Nanobody substitutions against an Enterobacterales plasmid protein

The starting design is a nanobody that meets its target, a plasmid protein from Enterobacterales, with both its framework and its CDR loops.

Target, possibly one domain of the protein: MKKVENSLLIMVAILILSGCKEEVKSYAWYSEHQEETYQTYKKCKEKGEGGNNCNNAYRAAVNFSNELLYPKEVSDKFTALLK

Starting nanobody: QVQLVESGGGLVQPGGSLRLSCAASGFTLSSFHNYWVRQAPGKGPEWLSHMNADGSYIKYTDSVKGRFTISRDNAKNTLYLQMNSLKPDDTAVYYCVADSYSGEFTTYWGQGTQVTVSS

Numbering runs sequentially along each chain, with no antibody scheme. Nothing here is measured: all structures and effects on binding are a model's predictions.

In the framework, P45 rests on target L82 and W109 on target V62. W47 lies against target V62, N66 and L68 and hydrogen-bonds to S65, while T61 hydrogen-bonds to target E67. K59 in CDR2 meets target L68. In CDR3, Y101 meets target L69, and F105 covers target Y27 and A28. Each mutant is made from the baseline, the best design so far, and compared with it. Substitutions are always in the nanobody.

1. Q: What happens with K to V at position 59, Y to F at position 101 and F to L at position 105? A: The modelled interaction gets weaker, and the baseline stays. All three side chains shrink where they met target L68, L69, Y27 and A28. The mutant cannot be placed reliably, and no single substitution can be blamed.

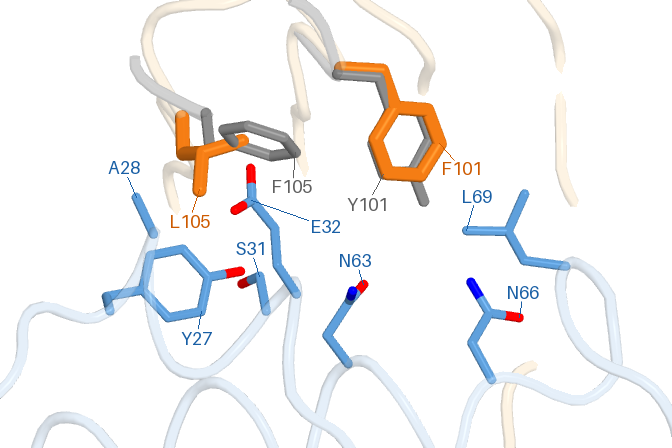
Positions 105 (F to L) and 101 (Y to F), overlaid on the baseline pose near target Y27, A28 and L69, with old side chains gray, new ones orange and target residues blue. Each close-up shows one of several predicted models, with close polar atoms joined by dashes; the text goes by what most predictions agree on, which may be fewer bonds.

2. Q: What does D to M at position 99 do? A: The modelled interaction gets much stronger, making this the baseline. Both versions of this CDR3 residue only graze target N63, but nanobody F105 now also reaches target S31. Removing a charge from the interface edge may help the loop settle.

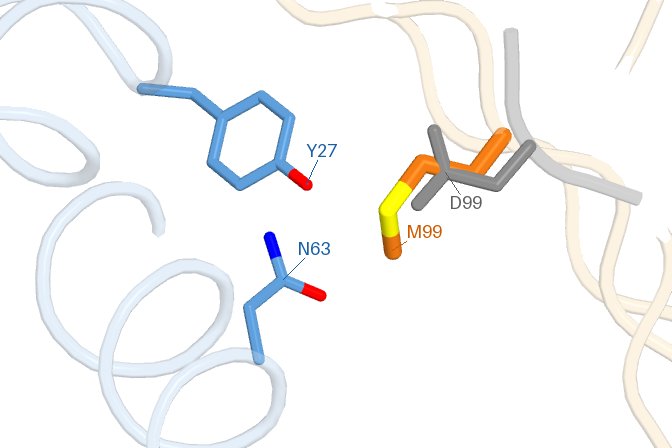
D to M at position 99, with target Y27 and N63.

3. Q: What about T to Q at position 107? A: This mutant is dropped, with a much weaker modelled interaction. T107 in CDR3 both hydrogen-bonds to target Y27 and presses against it. Glutamine is polar too, but probably too long for that geometry, and no dependable pose emerges.

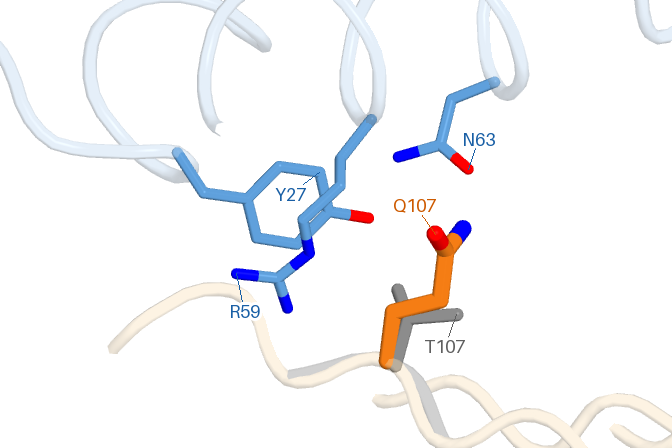
T to Q at position 107, overlaid on the baseline pose near target Y27, R59 and N63.

4. Q: And T to P at position 106? A: The modelled interaction weakens sharply, so threonine stays. It only brushes target Y27, yet the mutant's placement is uncertain. Proline restricts the backbone and may displace the contacting neighbours in CDR3.

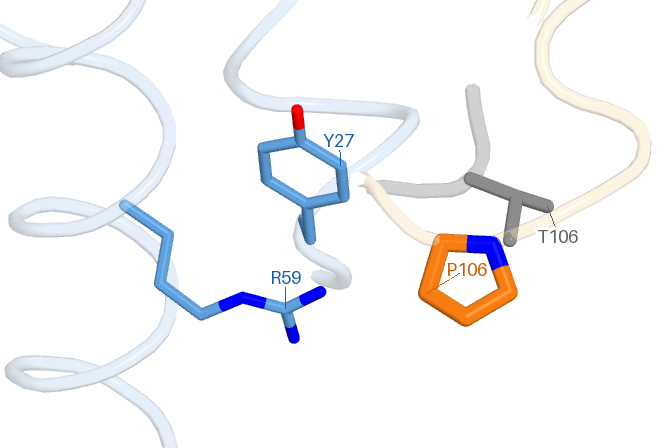
T to P at position 106, with target Y27 and R59.

5. Q: How does F to K at position 105 fare? A: The modelled interaction gets weaker, and phenylalanine is kept. Its ring covers target Y27, A28 and S31, whereas lysine retains only S31. A thin, flexible chain seems a poor cover for this helical surface.

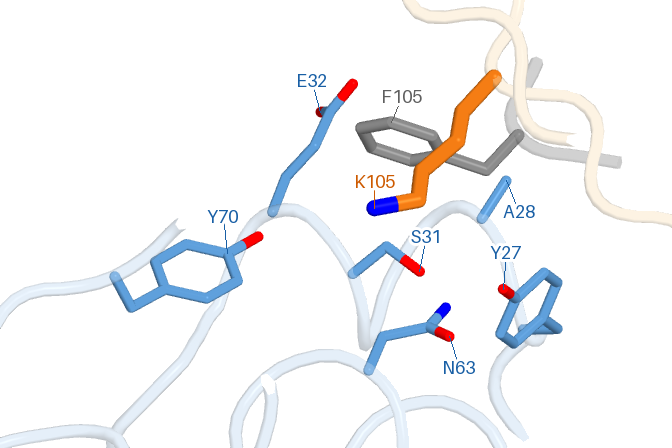
F to K at position 105, with target Y27, A28, S31 and E32.

6. Q: What follows from E to L at position 104? A: A much weaker modelled interaction leaves the baseline unchanged. E104 in CDR3 skims target A28, and leucine makes no lasting contact. So small a loss does not explain the drop.

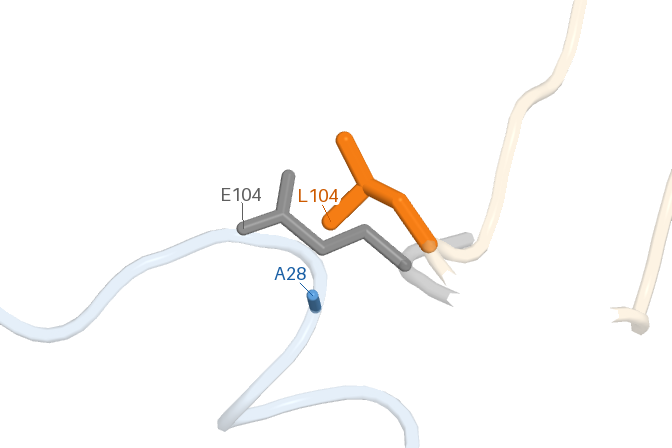
E to L at position 104, with target A28.

7. Q: What about M to E at position 99 with S to T at position 100? A: The modelled interaction becomes far weaker, and neither is kept. E99 grazes target Y27 and L69 as well as N63, and nanobody H50 gains contact with target L68. Position 100 stays clear of the target. An acid at 99 may again be costly, though this pair does not isolate it.

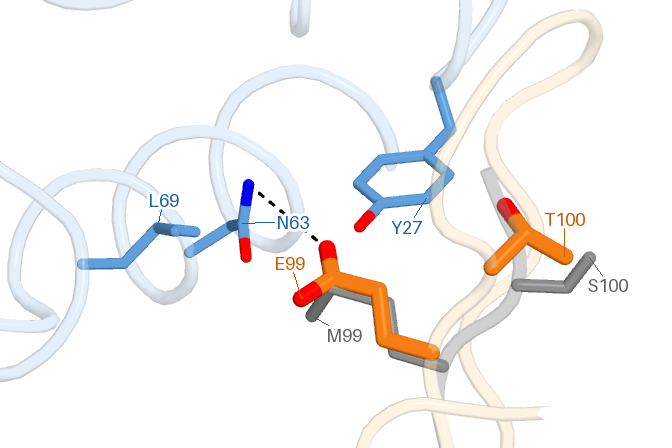
M to E at position 99 and S to T at position 100, with target Y27, N63 and L69.

8. Q: What does F to P at position 105 do? A: It makes the modelled interaction much weaker and is discarded. Proline still meets target Y27 and A28 but loses S31. Its small ring covers less surface and may distort the loop.

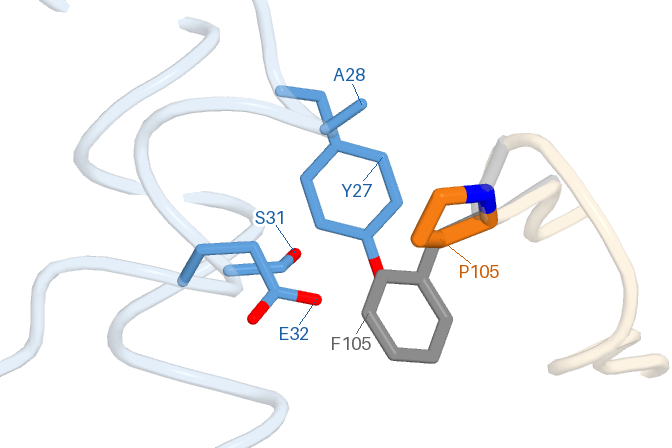
F to P at position 105, with target Y27, A28 and S31.

9. Q: How does Y to L at position 35 fare? A: The baseline holds, as the modelled interaction gets much weaker. Y35 in CDR1 lightly touches target N66 and L69, and with leucine no reliable pose is found. The flat ring may support the binding surface in a way a branched chain cannot.

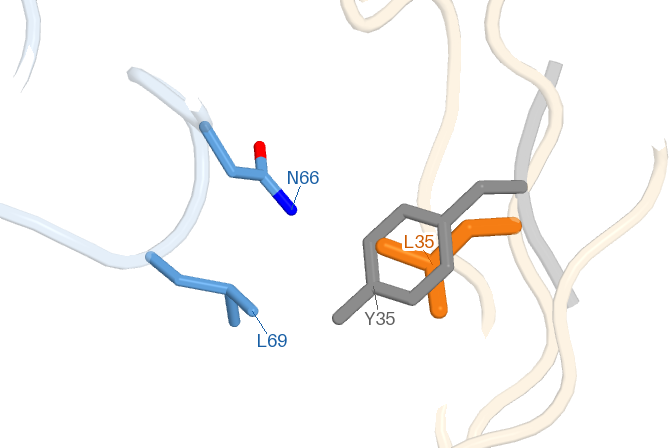
Y to L at position 35, with target N66 and L69.

10. Q: And Y to S at position 35? A: Again the modelled interaction is far weaker, and tyrosine stays. The pose is uncertain, but serine probably leaves a gap beside target N66 and L69. A hydroxyl alone appears not to replace the ring.

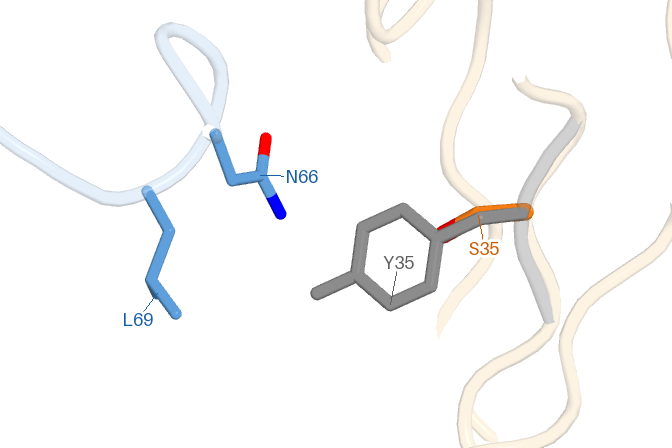
Y to S at position 35, overlaid on the baseline pose near target N66 and L69.

11. Q: What comes of Y to Q at position 35, M to T at position 99 and F to Q at position 105? A: The modelled interaction weakens greatly, and none is retained. Polar side chains replace the ring near target L69, the methionine near N63 and the ring over Y27, A28 and S31. Lost nonpolar surface is a plausible cause, but no trustworthy pose confirms it.

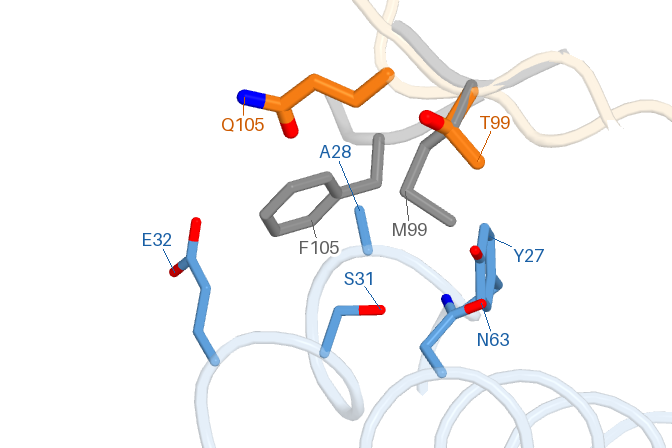
Positions 105 (F to Q) and 99 (M to T), overlaid on the baseline pose near target Y27, S31 and N63.

12. Q: What about Y to V at position 35 with F to W at position 105? A: The pair is dropped for a much weaker modelled interaction. Valine removes the ring near target L69, while tryptophan adds bulk where phenylalanine met Y27, A28 and S31. The pose is unresolved, and the change at 35 could alone account for the loss.

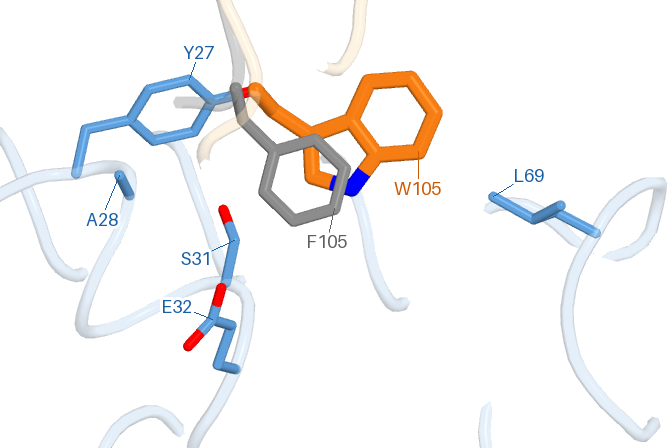
F to W at position 105, overlaid on the baseline pose near target Y27, A28 and S31.

13. Q: What happens with Y to L at position 35, F to N at position 105 and T to S at position 107? A: The modelled interaction is much weaker, so the baseline stands. Both side chains lying against target Y27 shrink, and no reliable pose results. L35 was already costly alone, so this says little about the other two.

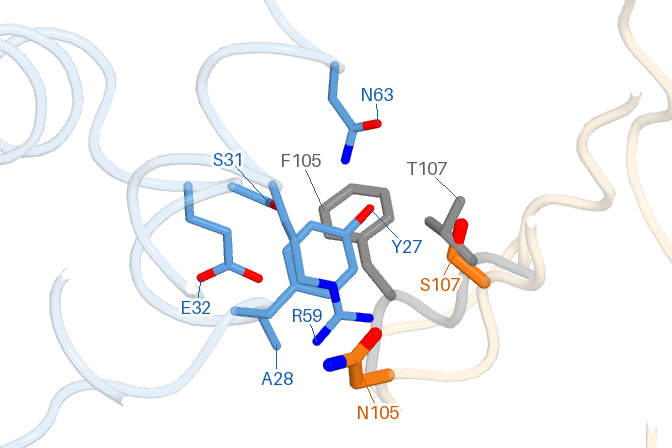
Positions 105 (F to N) and 107 (T to S), overlaid on the baseline pose near target Y27, A28 and S31.

14. Q: What comes of Y to F at position 101, G to D at position 103 and F to R at position 105? A: The modelled interaction gets stronger, and all three enter the baseline. F101 rests on target L69, which Y101 no longer steadily reached. D103 brushes target A28, where glycine made no contact. R105 keeps target Y27, A28 and S31 and adds a salt bridge to E32. Its flat, charged tip may cover this surface better than lysine does, but the gain belongs to the trio.

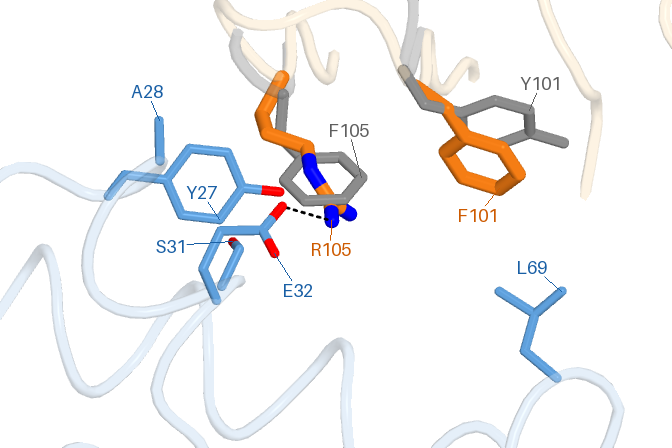
F to R at position 105 and Y to F at position 101, with target Y27, E32 and L69.

15. Q: What about D to G at position 103 with R to F at position 105? A: The modelled interaction gets much weaker, so D103 and R105 remain. Glycine loses target A28, and phenylalanine meets Y27, S31 and N63, giving up A28 and the E32 salt bridge. F101 is still present, so it does not deliver the previous gain alone.

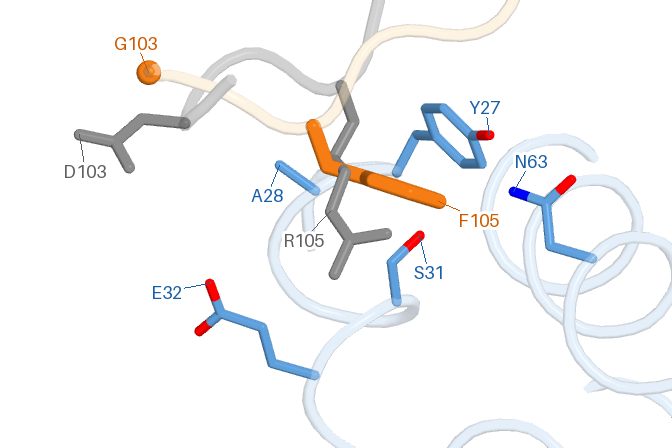
R to F at position 105 and D to G at position 103, with target Y27, A28, E32 and N63.

16. Q: What does Y to F at position 35 do? A: A stronger modelled interaction makes this the baseline. Tyrosine's faint contacts with target N66 and L69 give way to firm contact with L69. Unlike leucine and serine, phenylalanine keeps the ring, and shedding the hydroxyl probably suits its nonpolar partner.

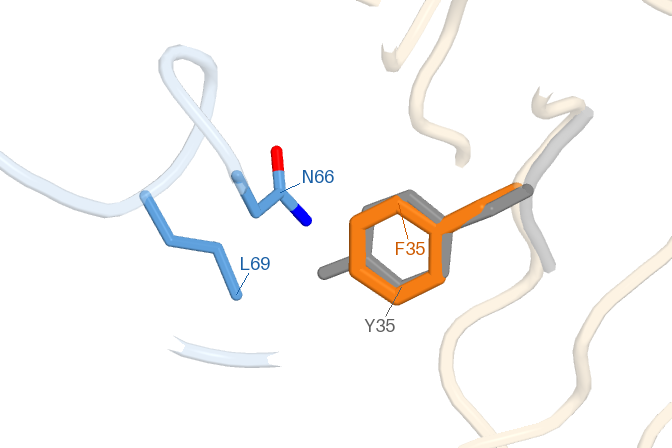
Y to F at position 35, with target N66 and L69.

17. Q: And K to V at position 59? A: The modelled interaction weakens sharply, and lysine stays. Both residues lie against target L68, though nanobody R105 loses target S31 in the mutant. Lysine's longer chain may seat the nanobody better, but the local contacts leave the drop unexplained.

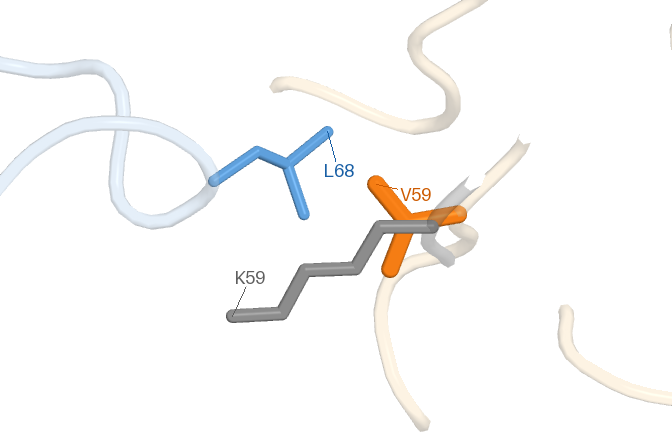
K to V at position 59, with target L68.

18. Q: How do D to K at position 103 and R to H at position 105 fare? A: The modelled interaction gets stronger, and both join the baseline. In the preceding baseline, D103 has no steady contact and R105 meets target Y27, A28 and S31 without its salt bridge. H105 keeps those contacts, lies against E32, and adds a hydrogen bond to E32 and a backbone one with Y27. K103 grazes target A28 and E32. A polar ring and a positive charge both plausibly suit this acidic spot, and their effects cannot be separated.

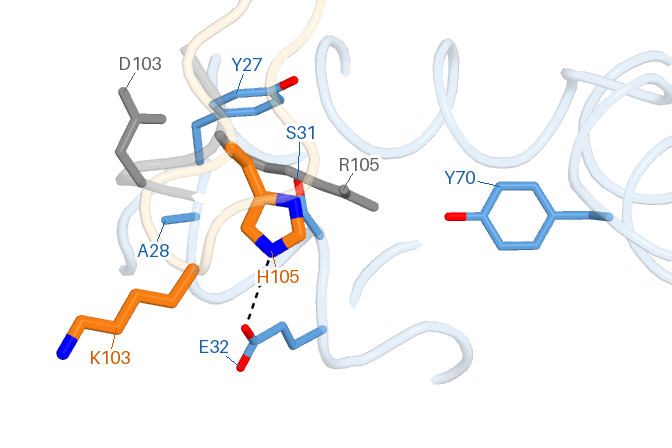
R to H at position 105 and D to K at position 103, with target Y27, A28, S31 and E32.

19. Q: What about E to Y at position 104 with T to I at position 107? A: The modelled interaction becomes far weaker, and neither is kept. Y104 skims target A28 as glutamate did. I107 still touches target Y27 but lacks the hydroxyl to hydrogen-bond to it. That loss may matter, though replacing E104 was also costly earlier.

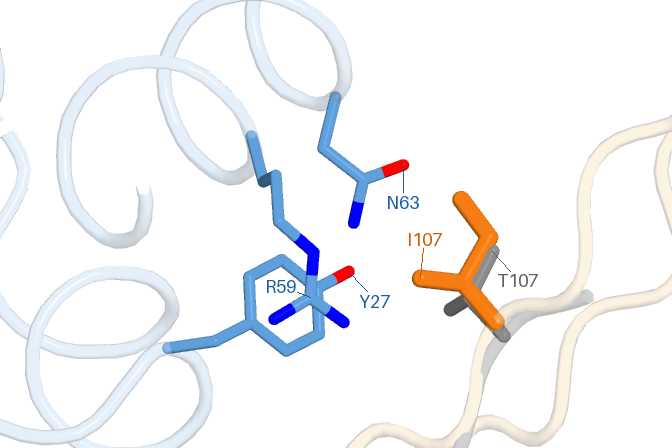
T to I at position 107, with target Y27, R59 and N63.

The best design overall is mutant 18, with a confidently predicted interface and a much stronger modelled interaction than the start. It carries Y to F at position 35, D to M at position 99, Y to F at position 101, G to K at position 103 and F to H at position 105.

Final nanobody: QVQLVESGGGLVQPGGSLRLSCAASGFTLSSFHNFWVRQAPGKGPEWLSHMNADGSYIKYTDSVKGRFTISRDNAKNTLYLQMNSLKPDDTAVYYCVAMSFSKEHTTYWGQGTQVTVSS

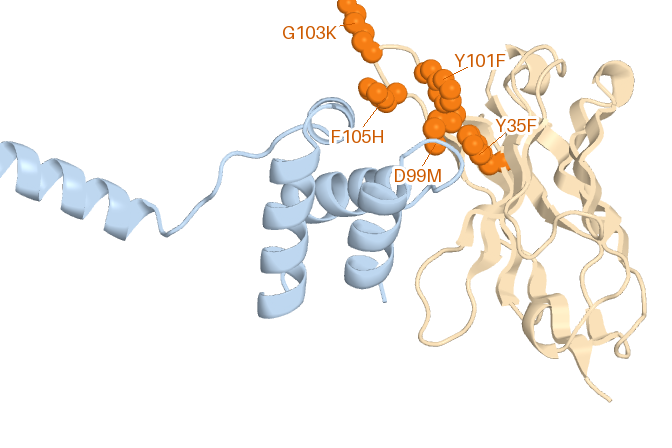
The final complex, with the target pale blue, the nanobody pale orange and side chains that differ from the start as orange spheres.

Against this target, the predictions favor nonpolar cover for its loop leucines: nanobody F35 and F101 on L69, and W47, H50 and the long chain of K59 on L68. Framework P45, W47, T61 and W109 also hold target L82, S65, E67 and V62, though none was varied.

At target Y27, A28, S31 and E32, the predictions favor a flat side chain at 105 that both covers the surface and offers E32 a polar partner, best seen with H105 alongside K103. They also favor threonine at 107, bonding to Y27, and uncharged methionine at 99. They weigh against losing the ring at 35, an acid at 99, valine at 59, lysine at 105, proline at 105 or 106, and replacing E104 or T107 with the residues tried here.